Editing an antibody Fv against a Polymorphobacter acetyltransferase

Target, a GNAT superfamily N-acetyltransferase from Polymorphobacter: MIRPAIHADIPLLPAIEAAAAMLFRGTHVDGFADAWPNRPETFARAHRAGLLWIAEQDGVPAGFVFGEACPEGLYVRELSVAPRAQQRGLGAALMRTAIAHARALGWGRVLLTTDRTLPWNAPFYARLGFVLVDDAIPPTLRARLAQQARDGFPMQHRCAMLLDCHEQGTAFTAGA

Starting Fv: VH: QVQLLESGAELARPGASVKLSCKASGYKFISYNMQWVRQRPGQGLEWIGAINPSDGDTRYSQKFKGKATLTADTSSSTASMQLSSLASEDSAVYYCARMRRDDAYWGQGTSVTVSS VL: DIQMTQSPSSLSASLGGKVTITCKANQDLLDLLAWYQHKPGKGPRLLIYYAKTLKSGISSRFSGSGSGRDYSFSISNLEPEDAATYYCLQHVNPVRTFGGGTKLEIK

Structure prediction before any mutation:
Amino acid sequence: MIRPAIHADIPLLPAIEAAAAMLFRGTHVDGFADAWPNRPETFARAHRAGLLWIAEQDGVPAGFVFGEACPEGLYVRELSVAPRAQQRGLGAALMRTAIAHARALGWGRVLLTTDRTLPWNAPFYARLGFVLVDDAIPPTLRARLAQQARDGFPMQHRCAMLLDCHEQGTAFTAGA
Amino acid sequence: QVQLLESGAELARPGASVKLSCKASGYKFISYNMQWVRQRPGQGLEWIGAINPSDGDTRYSQKFKGKATLTADTSSSTASMQLSSLASEDSAVYYCARMRRDDAYWGQGTSVTVSS
Amino acid sequence: DIQMTQSPSSLSASLGGKVTITCKANQDLLDLLAWYQHKPGKGPRLLIYYAKTLKSGISSRFSGSGSGRDYSFSISNLEPEDAATYYCLQHVNPVRTFGGGTKLEIK
């Protein structure tokens, strides 16, 4: 179901992103529904770095997640699931795969920026173990938020979140 | 309510340039892309290009690269299209439009006539 | 640019009848396809989006179907006001493409 991307996947991903963006229609970020998707070159860069994963449904790409390496760990750039494949756990499965990858490489954190209130944004990531950060925002996230402000995002709704890959105390951590 | 008011009709000679404008009101101009579409007499609709007013980024149909240049002025909420090297086949009605996937608003159309 | 082939280019039909127009793309559109109506002296009017979803305020006599690369648009119980040119439009790509149009005449 979830797998690393191959080069042939890349041309399909802008359309998936465009379709997924319709969730923003009628929200406080209504204009995001019409945003142009990431360019193929951006996906190609993530693929070369081994940081682009595909969710398949019935043998066909239906979602993706990609990110970038940063000093603090993995910065997640985009998570998109096509509307027909939504609400089937594919978004969570994609994120868990990215988190597992960061942990396997010994990276300290998984980092992202998102909307504070939309159910498929910060609340969704909170259920995966991400926490909001308002103080001591990591340098990578400070830079991303600053760029989003310059790009005209409604910053009162933006937030930074992280997941600590090395946190002890999970009841289900298996011994190696 | 969303309104798009286009500039008035243009009469031009072959080889000249014209600049068409589209003033938007009733919505946050910077938040939505603006498209341009034309219809030549007796022909179908042709999508020309689009601009993102927030950063000035543009997309063009291959046919109109080099013919059309799109700009946006956020202080006046005005999108503009310059048509260069006009020829008789550029005689058409030109529309600006805020074309969303599930909604669309169109200007009234601007007639451009190219004649010698 | 994505290529869109719309058929037929023109047709004539009787009041109360039904017509069907097709649109074929050279790649999967993921249902990001719209149908527009255009009448002389007026701006184009969005009728159907996401291939099948009727725009609010548009008569249920209009319908859309299809998926992937192949889409259809139908008008049932034709009325005089349906005389217009109809276009499909793909908007999966930021560079959008209209079909060639179908001119509908009502006899």
């Amino acid at each position: 179901m979830i797998r690393p991307a191959i080069h042939a996947d890349i041309p399909l991903l802008p359309a998936i992103e465009a379709a997924a963006a319709m969730l923003f229609r009628g929200t406080h970020v209504d204009g995001f529904a019409d945003a142009w998707p990431n360019r193929p070159e951006t996906f190609a860069r993530a693929h070369r770095a081994g940081l682009l994963w595909i969710a398949e449904q019935d043998g066909v790409p239906a979602g993706f997640v990609f990110g970038e390496a940063c000093p603090e760990g993995l910065y997640v750039r985009e998570l998109s699931v096509a509307p027909r494949a939504q609400q089937r756990g594919l978004g969570a499965a994609l994120m868990r795969t990215a988190i597992a990858h960061a942990r396997a490489l010994g990276w300290g954190r998984v980092l992202l920026t998102t909307d504070r209130t939309l159910p498929w944004n910060a609340p969704f990531y909170a259920r995966l173990g991400f926490v909001l950060v308002d103080d001591a925002i990591p340098p990578t996230l400070r830079a991303r938020l600053a760029q989003q402000a310059r790009d005209g995002f409604p910053m009162q709704h933006r937030c930074a979140m992280l997941l600590d890959c090395h946190e002890q105390g999970t009841a289900f951590t298996a011994g190696a | 309510q969303v309104q798009l008011l286009e500039s008035g009709a243009e009469l031009a000679r072959p080889g000249a340039s014209v600049k068409l404008s589209c003033k938007a009101s009733g919505y946050k101009f910077i938040s939505y892309n603006m498209q341009w579409v034309r219809q030549r007499p007796g022909q179908g609709l042709e999508w020309i290009g689009a601009i993102n007013p927030s950063d000035g980024d543009t997309r063009y149909s291959q046919k109109f690269k080099g013919k059309a240049t799109l700009t946006a002025d956020t202080s006046s909420s005005t999108a503009s299209m310059q048509l260069s090297s006009l020829a008789s086949e550029d005689s058409a009605v030109y529309y600006c439009a805020r074309m969303r996937r599930d909604d669309a608003y169109w200007g009234q159309g601007t007639s451009v006539t190219v004649s010698s | 640019d994505i290529q869109m082939t719309q058929s037929p280019s023109s047709l004539s039909a009787s009041l109360g009848g039904k017509v069907t127009i097709t649109c074929k793309a050279n790649q999967d559109l993921l249902d990001l396809l719209a149908w527009y109506q255009h009448k002389p002296g007026k701006g184009p009017r969005l009728l159907i989006y996401y291939a099948k979803t009727l725009k609010s305020g548009i008569s249920s006599r209009f319908s859309g179907s299809g998926s992937g690369r192949d889409y259809s648009f139908s008008i049932s119980n034709l009325e005089p006001e349906d005389a217009a040119t109809y276009y499909c439009l793909q908007h999966v790509n930021p560079v959008r493409t209209f079909g060639g149009g179908t001119k509908l005449e009502i006899k």

The site spans a target helix carrying A15, I16, A18, A19 and M22, a charged patch of R25, D30 and D34, and a loop carrying W36, P37 and R39. At the start, the light chain lies against the helix, CDR-H3 meets the charged patch, and both chains gather around target W36. Binder residues are labelled heavy or light and numbered sequentially along each chain. All structures and effects here are predicted, and none rests on a measurement.

Step 1 changes D to Y at heavy position 57 and gives a large predicted loss. The aspartate rests against target W36 and forms a salt bridge with target R39. Tyrosine keeps the tryptophan contact but has no charge to offer the arginine, which probably accounts for the loss. The starting design remains the parent sequence.

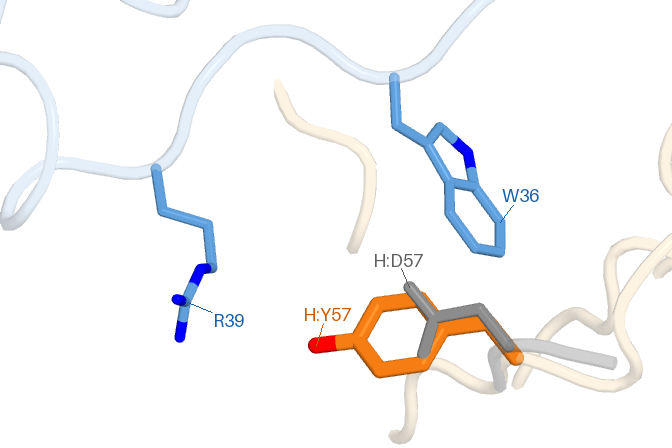
D to Y at heavy position 57, with the old side chain in gray, the new one in orange, and target W36 and R39 in blue. The close-ups each come from a single predicted structure, whose polar contacts are dashed; the text counts only contacts that most of the models share.

Step 2, P to I at light position 94, comes out behind in the prediction and is dropped. Both residues touch target W36 and P37, so the contacts do not explain the difference. Proline restricts the backbone and may hold CDR-L3 in a shape that suits this target loop.

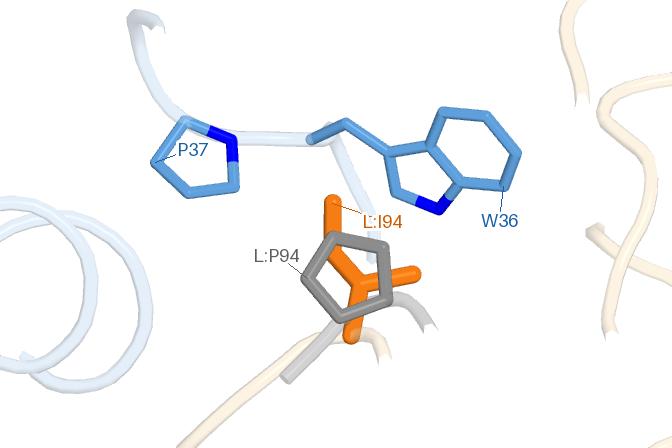
P to I at light position 94, beside target W36 and P37.

Step 3 combines A to V at heavy position 50 with D to W at heavy position 102, and is predicted to destabilize the complex greatly. In the parent sequence, heavy A50 touches target W36 and heavy D102 makes a salt bridge with target R25. The variant cannot be placed reliably, so its contacts are unknown. Lost charge and added bulk are both plausible causes, and neither edit is kept.

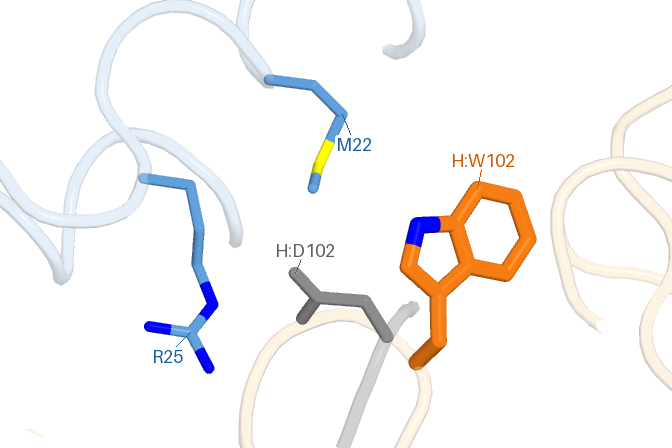
D to W at heavy position 102, laid onto the earlier design's pose, with target M22 and R25.

In step 4, L to M at light position 30, the modelled interaction gets stronger. Leucine touches target A15 and I16, while methionine touches target A15 and R84. The longer, flexible side chain may help by reaching a neighbouring helix. This variant becomes the parent sequence.

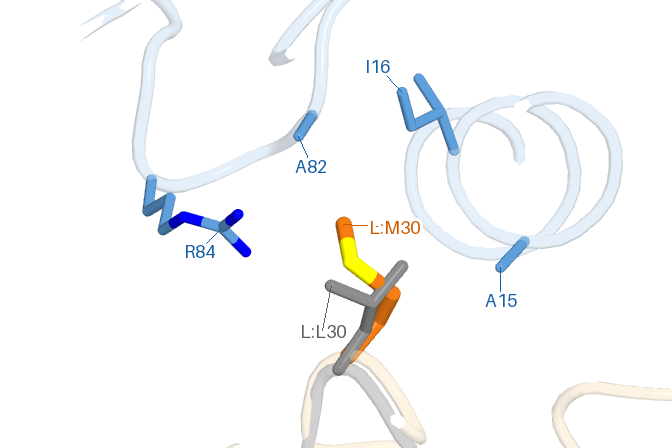
L to M at light position 30, among target A15, I16, A82 and R84.

Step 5 changes R to K at heavy position 101 and is predicted to stabilize the complex. Like arginine, lysine lies against target M22 and hydrogen bonds to the backbone of target A33. It adds contact with target A18 and a backbone hydrogen bond to target D34, suggesting that a slimmer cation seats better here. The edit is carried forward.

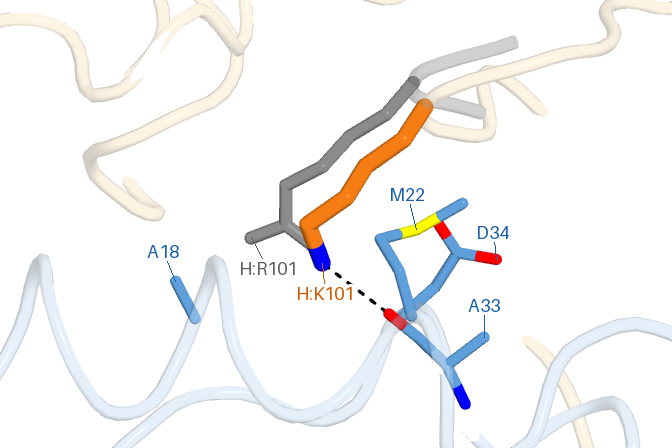
R to K at heavy position 101, with target A18, M22, A33 and D34.

Step 6 pairs Y to F at heavy position 32 with N to R at heavy position 52, and the prediction barely moves. Phenylalanine still touches target G31 but lacks tyrosine's hydrogen bond to target D30. Arginine preserves the contact with target W36. Changes elsewhere, including light Y49 meeting target R25, may offset the lost bond. The parent sequence stays.

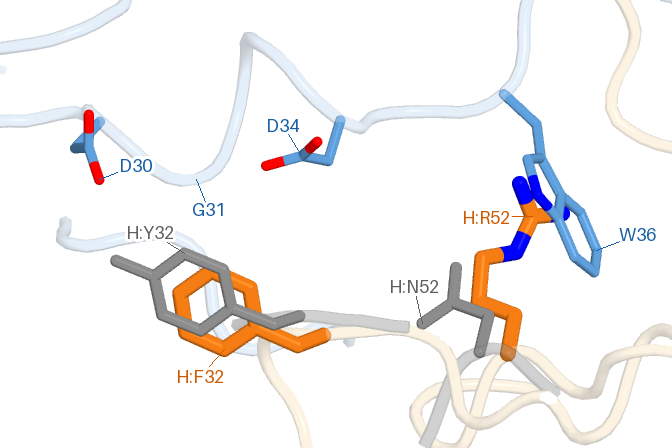
Y to F at heavy position 32 and N to R at heavy position 52, with target D30, G31, D34 and W36.

Step 7, N to Y at heavy position 33, comes out level in the prediction. Asparagine touches target W36 and hydrogen bonds to the backbone of target D34. Tyrosine covers target A35 and W36 and bonds to the latter's backbone instead. This looks like an even trade, and it is not adopted here.

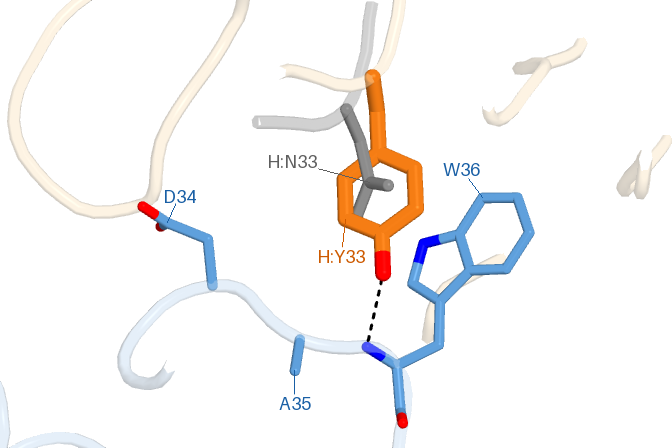
N to Y at heavy position 33, beside target D34, A35 and W36.

Step 8 joins D to N at heavy position 103 with L to V at light position 32, for a predicted loss. Heavy D103 only grazes target R25, and asparagine there has no lasting contact. Light L32 covers target A18 and A19, whereas valine reaches only the latter. Thinner coverage of the helix may be the cause, though the charge change cannot be excluded. Both edits are discarded.

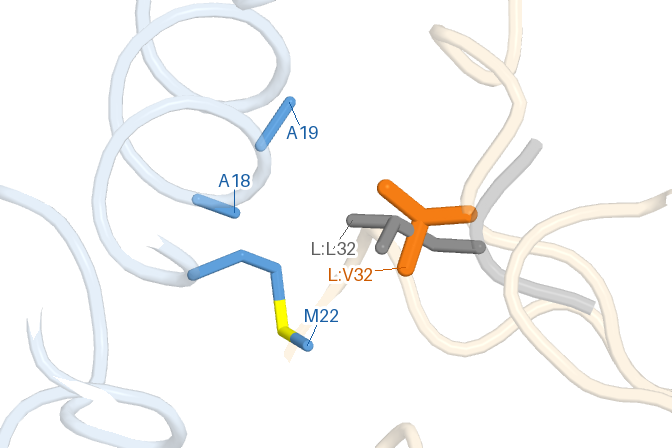
L to V at light position 32, with target A18, A19 and M22.

Step 9 combines N to Y at heavy position 33 with V to A at light position 92 and comes out ahead in the prediction. Tyrosine repeats its contacts from step 7. Valine presses on target A15, while alanine only brushes target P14, A15 and A18. Elsewhere, light Q27 gains target L12 and heavy Y32 lets go of target D30 and G31. Since tyrosine alone is neutral, alanine appears to make the difference, at least alongside it, perhaps by letting the light chain settle. Both edits enter the parent sequence.

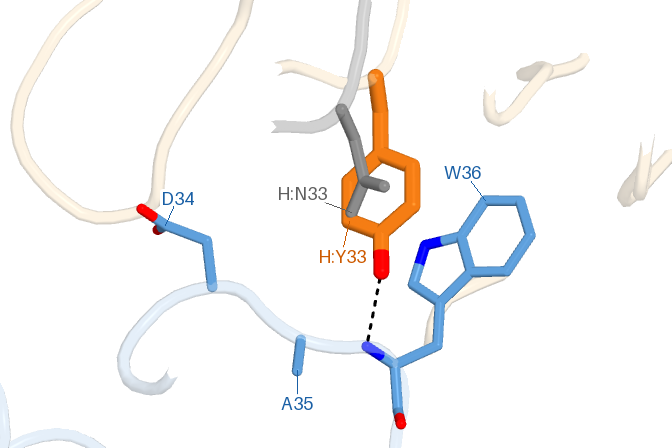
N to Y at heavy position 33, shown with target D34, A35 and W36.

Step 10 changes Y to P at heavy position 33 and D to N at heavy position 55, with no clear predicted effect. Proline still touches target W36 but gives up the hydrogen bond and the contact with target A35. Heavy position 55 has no stable target partner in either form. Heavy A50 returns to target W36, which may compensate. Neither edit is retained.

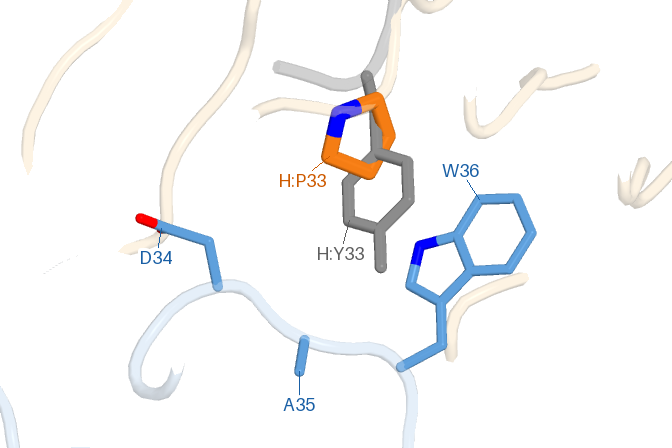
Y to P at heavy position 33, near target D34, A35 and W36.

In step 11, A to Y at light position 92, the modelled interaction gets much weaker. Alanine skims the target helix, and the tyrosine variant yields no trustworthy arrangement from which to read contacts. Together with step 9, this suggests there is little room here. Alanine stays.

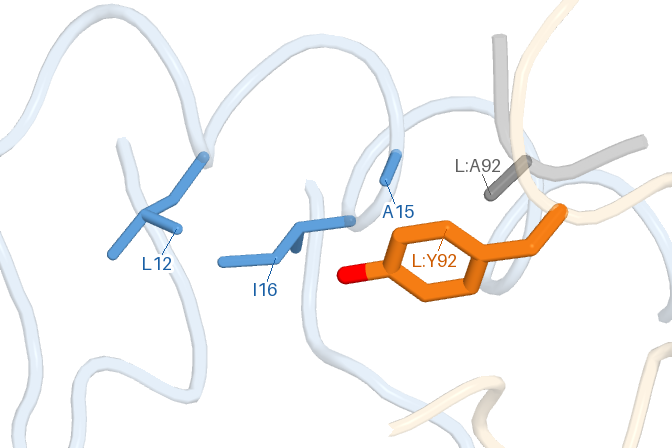
A to Y at light position 92, with target L12, A15 and I16.

Step 12, R to G at heavy position 59, is predicted to destabilize the complex sharply. The arginine lies against target W36, though close to the like charge of target R39. Glycine removes that repulsion but hardly reaches the tryptophan, and heavy D57 also loses contact with the ring. The packing seems to outweigh the charge penalty, and glycine may loosen the backbone too. The edit is dropped.

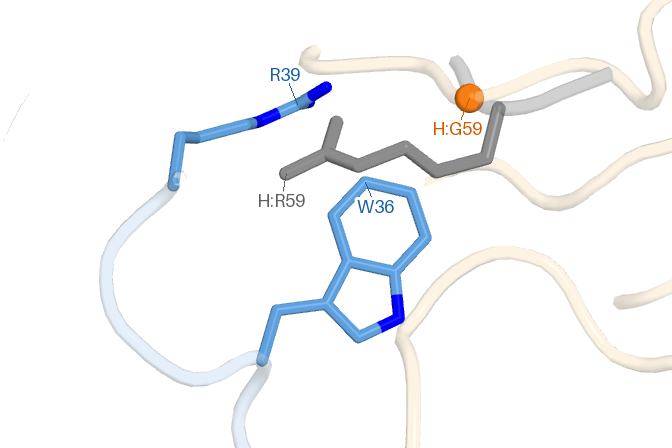
R to G at heavy position 59, beside target W36 and R39.

Step 13 changes N to L at heavy position 52 and falls behind in the prediction. Asparagine touches target W36, but leucine makes no persistent target contact. Arginine keeps that contact in the neutral step 6, so staying on the ring may matter more than being hydrophobic. The parent sequence is unchanged.

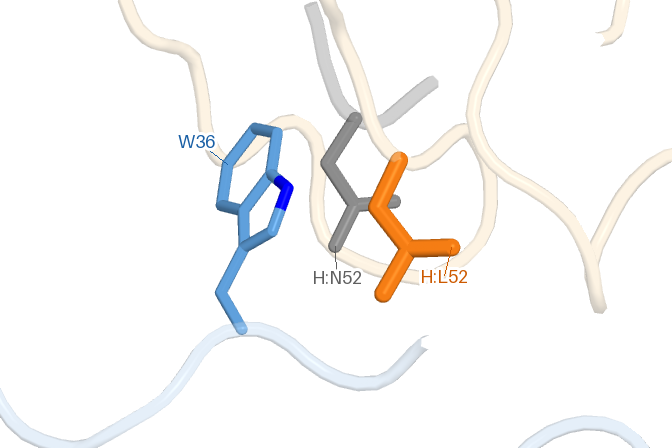
N to L at heavy position 52, with target W36.

Step 14 applies P to I at light position 94 to the current parent sequence, and the predicted loss is large. Proline touches target W36 and P37, whereas isoleucine now shifts to target P37 and R39. Leaving the tryptophan may explain why the cost exceeds that in step 2. Proline is kept.

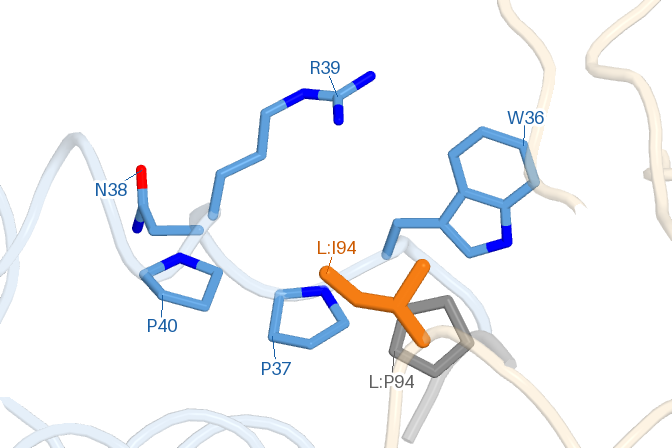
P to I at light position 94, along target W36, P37, N38, R39 and P40.

Step 15, M to L at light position 30, leaves the modelled interaction about as strong as before. Methionine now touches target A15, I16, A19 and R84, and leucine keeps only the alanines. The advantage seen in step 4 therefore seems to depend on the surrounding sequence, and reaching target R84 does not guarantee a gain. Methionine remains.

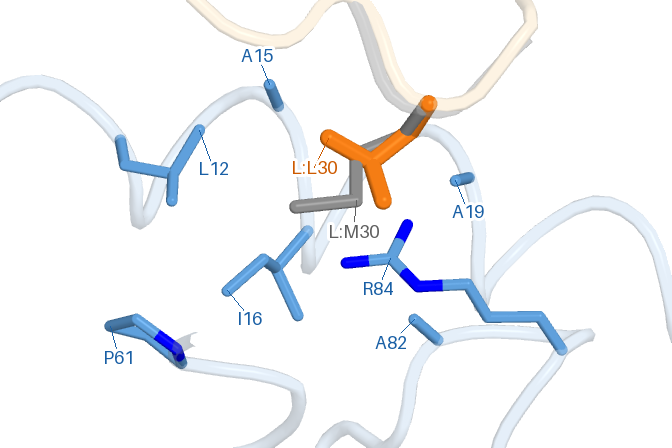
M to L at light position 30, among target L12, A15, I16, A19, P61, A82 and R84.

Step 16 pairs A to V at heavy position 50 with P to Y at light position 94, and the modelled interaction gets weaker. Valine meets target W36 more fully than alanine does, but tyrosine leaves target W36 and P37 for P40. Heavy Y33 also loses its hydrogen bond to the target backbone. Replacing proline is the likelier cause given the earlier steps, although the edits are not separated. Both are set aside.

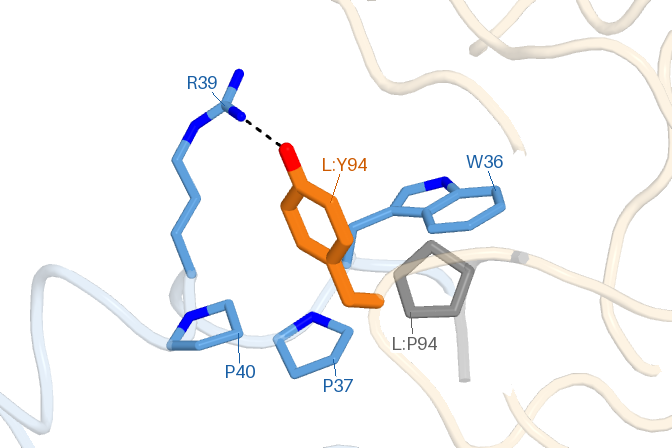
P to Y at light position 94, with target W36, P37, R39 and P40.

Step 17, Y to R at heavy position 33, brings neither a predicted gain nor a loss. Arginine keeps contact with target W36, without tyrosine's hydrogen bond or its contact with target A35, and heavy A50 again closes on the tryptophan. The position appears tolerant, and tyrosine stays.

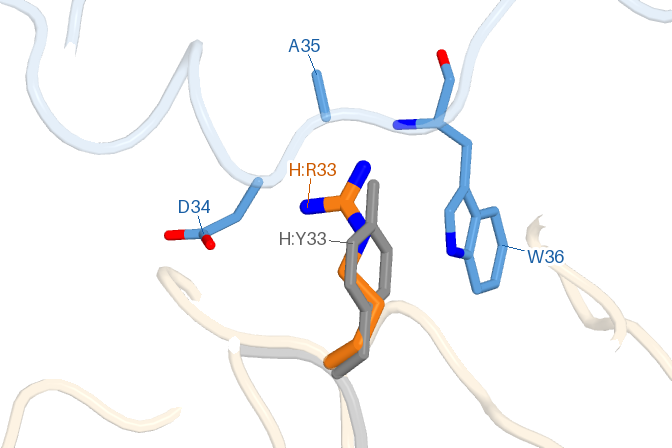
Y to R at heavy position 33, beside target D34, A35 and W36.

The best design overall comes from step 9 and is far ahead of the start in the prediction, with a confidently modelled interface. It carries N to Y at heavy position 33, R to K at heavy position 101, L to M at light position 30 and V to A at light position 92.

Final Fv: VH: QVQLLESGAELARPGASVKLSCKASGYKFISYYMQWVRQRPGQGLEWIGAINPSDGDTRYSQKFKGKATLTADTSSSTASMQLSSLASEDSAVYYCARMRKDDAYWGQGTSVTVSS VL: DIQMTQSPSSLSASLGGKVTITCKANQDLMDLLAWYQHKPGKGPRLLIYYAKTLKSGISSRFSGSGSGRDYSFSISNLEPEDAATYYCLQHANPVRTFGGGTKLEIK

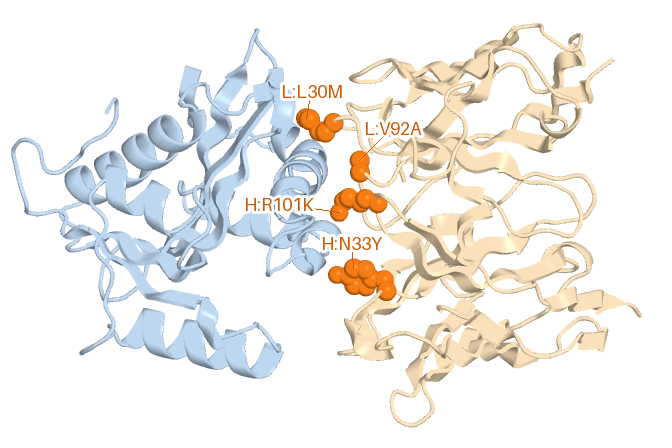
The whole final complex, with the target in pale blue, the binder in pale orange, and side chains that differ from the start as orange spheres.

The predictions favor a binder that surrounds target W36. That means proline at light position 94, a long side chain such as arginine at heavy position 59, a residue that stays on the ring at heavy position 52, and an acid at heavy position 57 to pair with target R39. Heavy position 33 accepts varied side chains, all of which touch the tryptophan. At the charged patch, lysine is favored over arginine at heavy position 101. Heavy R100 pairs with target D30 and D34, and heavy D102 with target R25, though neither is tested alone.

Along the target helix, the predictions favor methionine or leucine at light position 30, probably leucine at light position 32, and a small residue at light position 92. The changes to avoid are bulk at light position 92, replacing light P94, tyrosine in place of heavy D57, glycine at heavy position 59 and leucine at heavy position 52.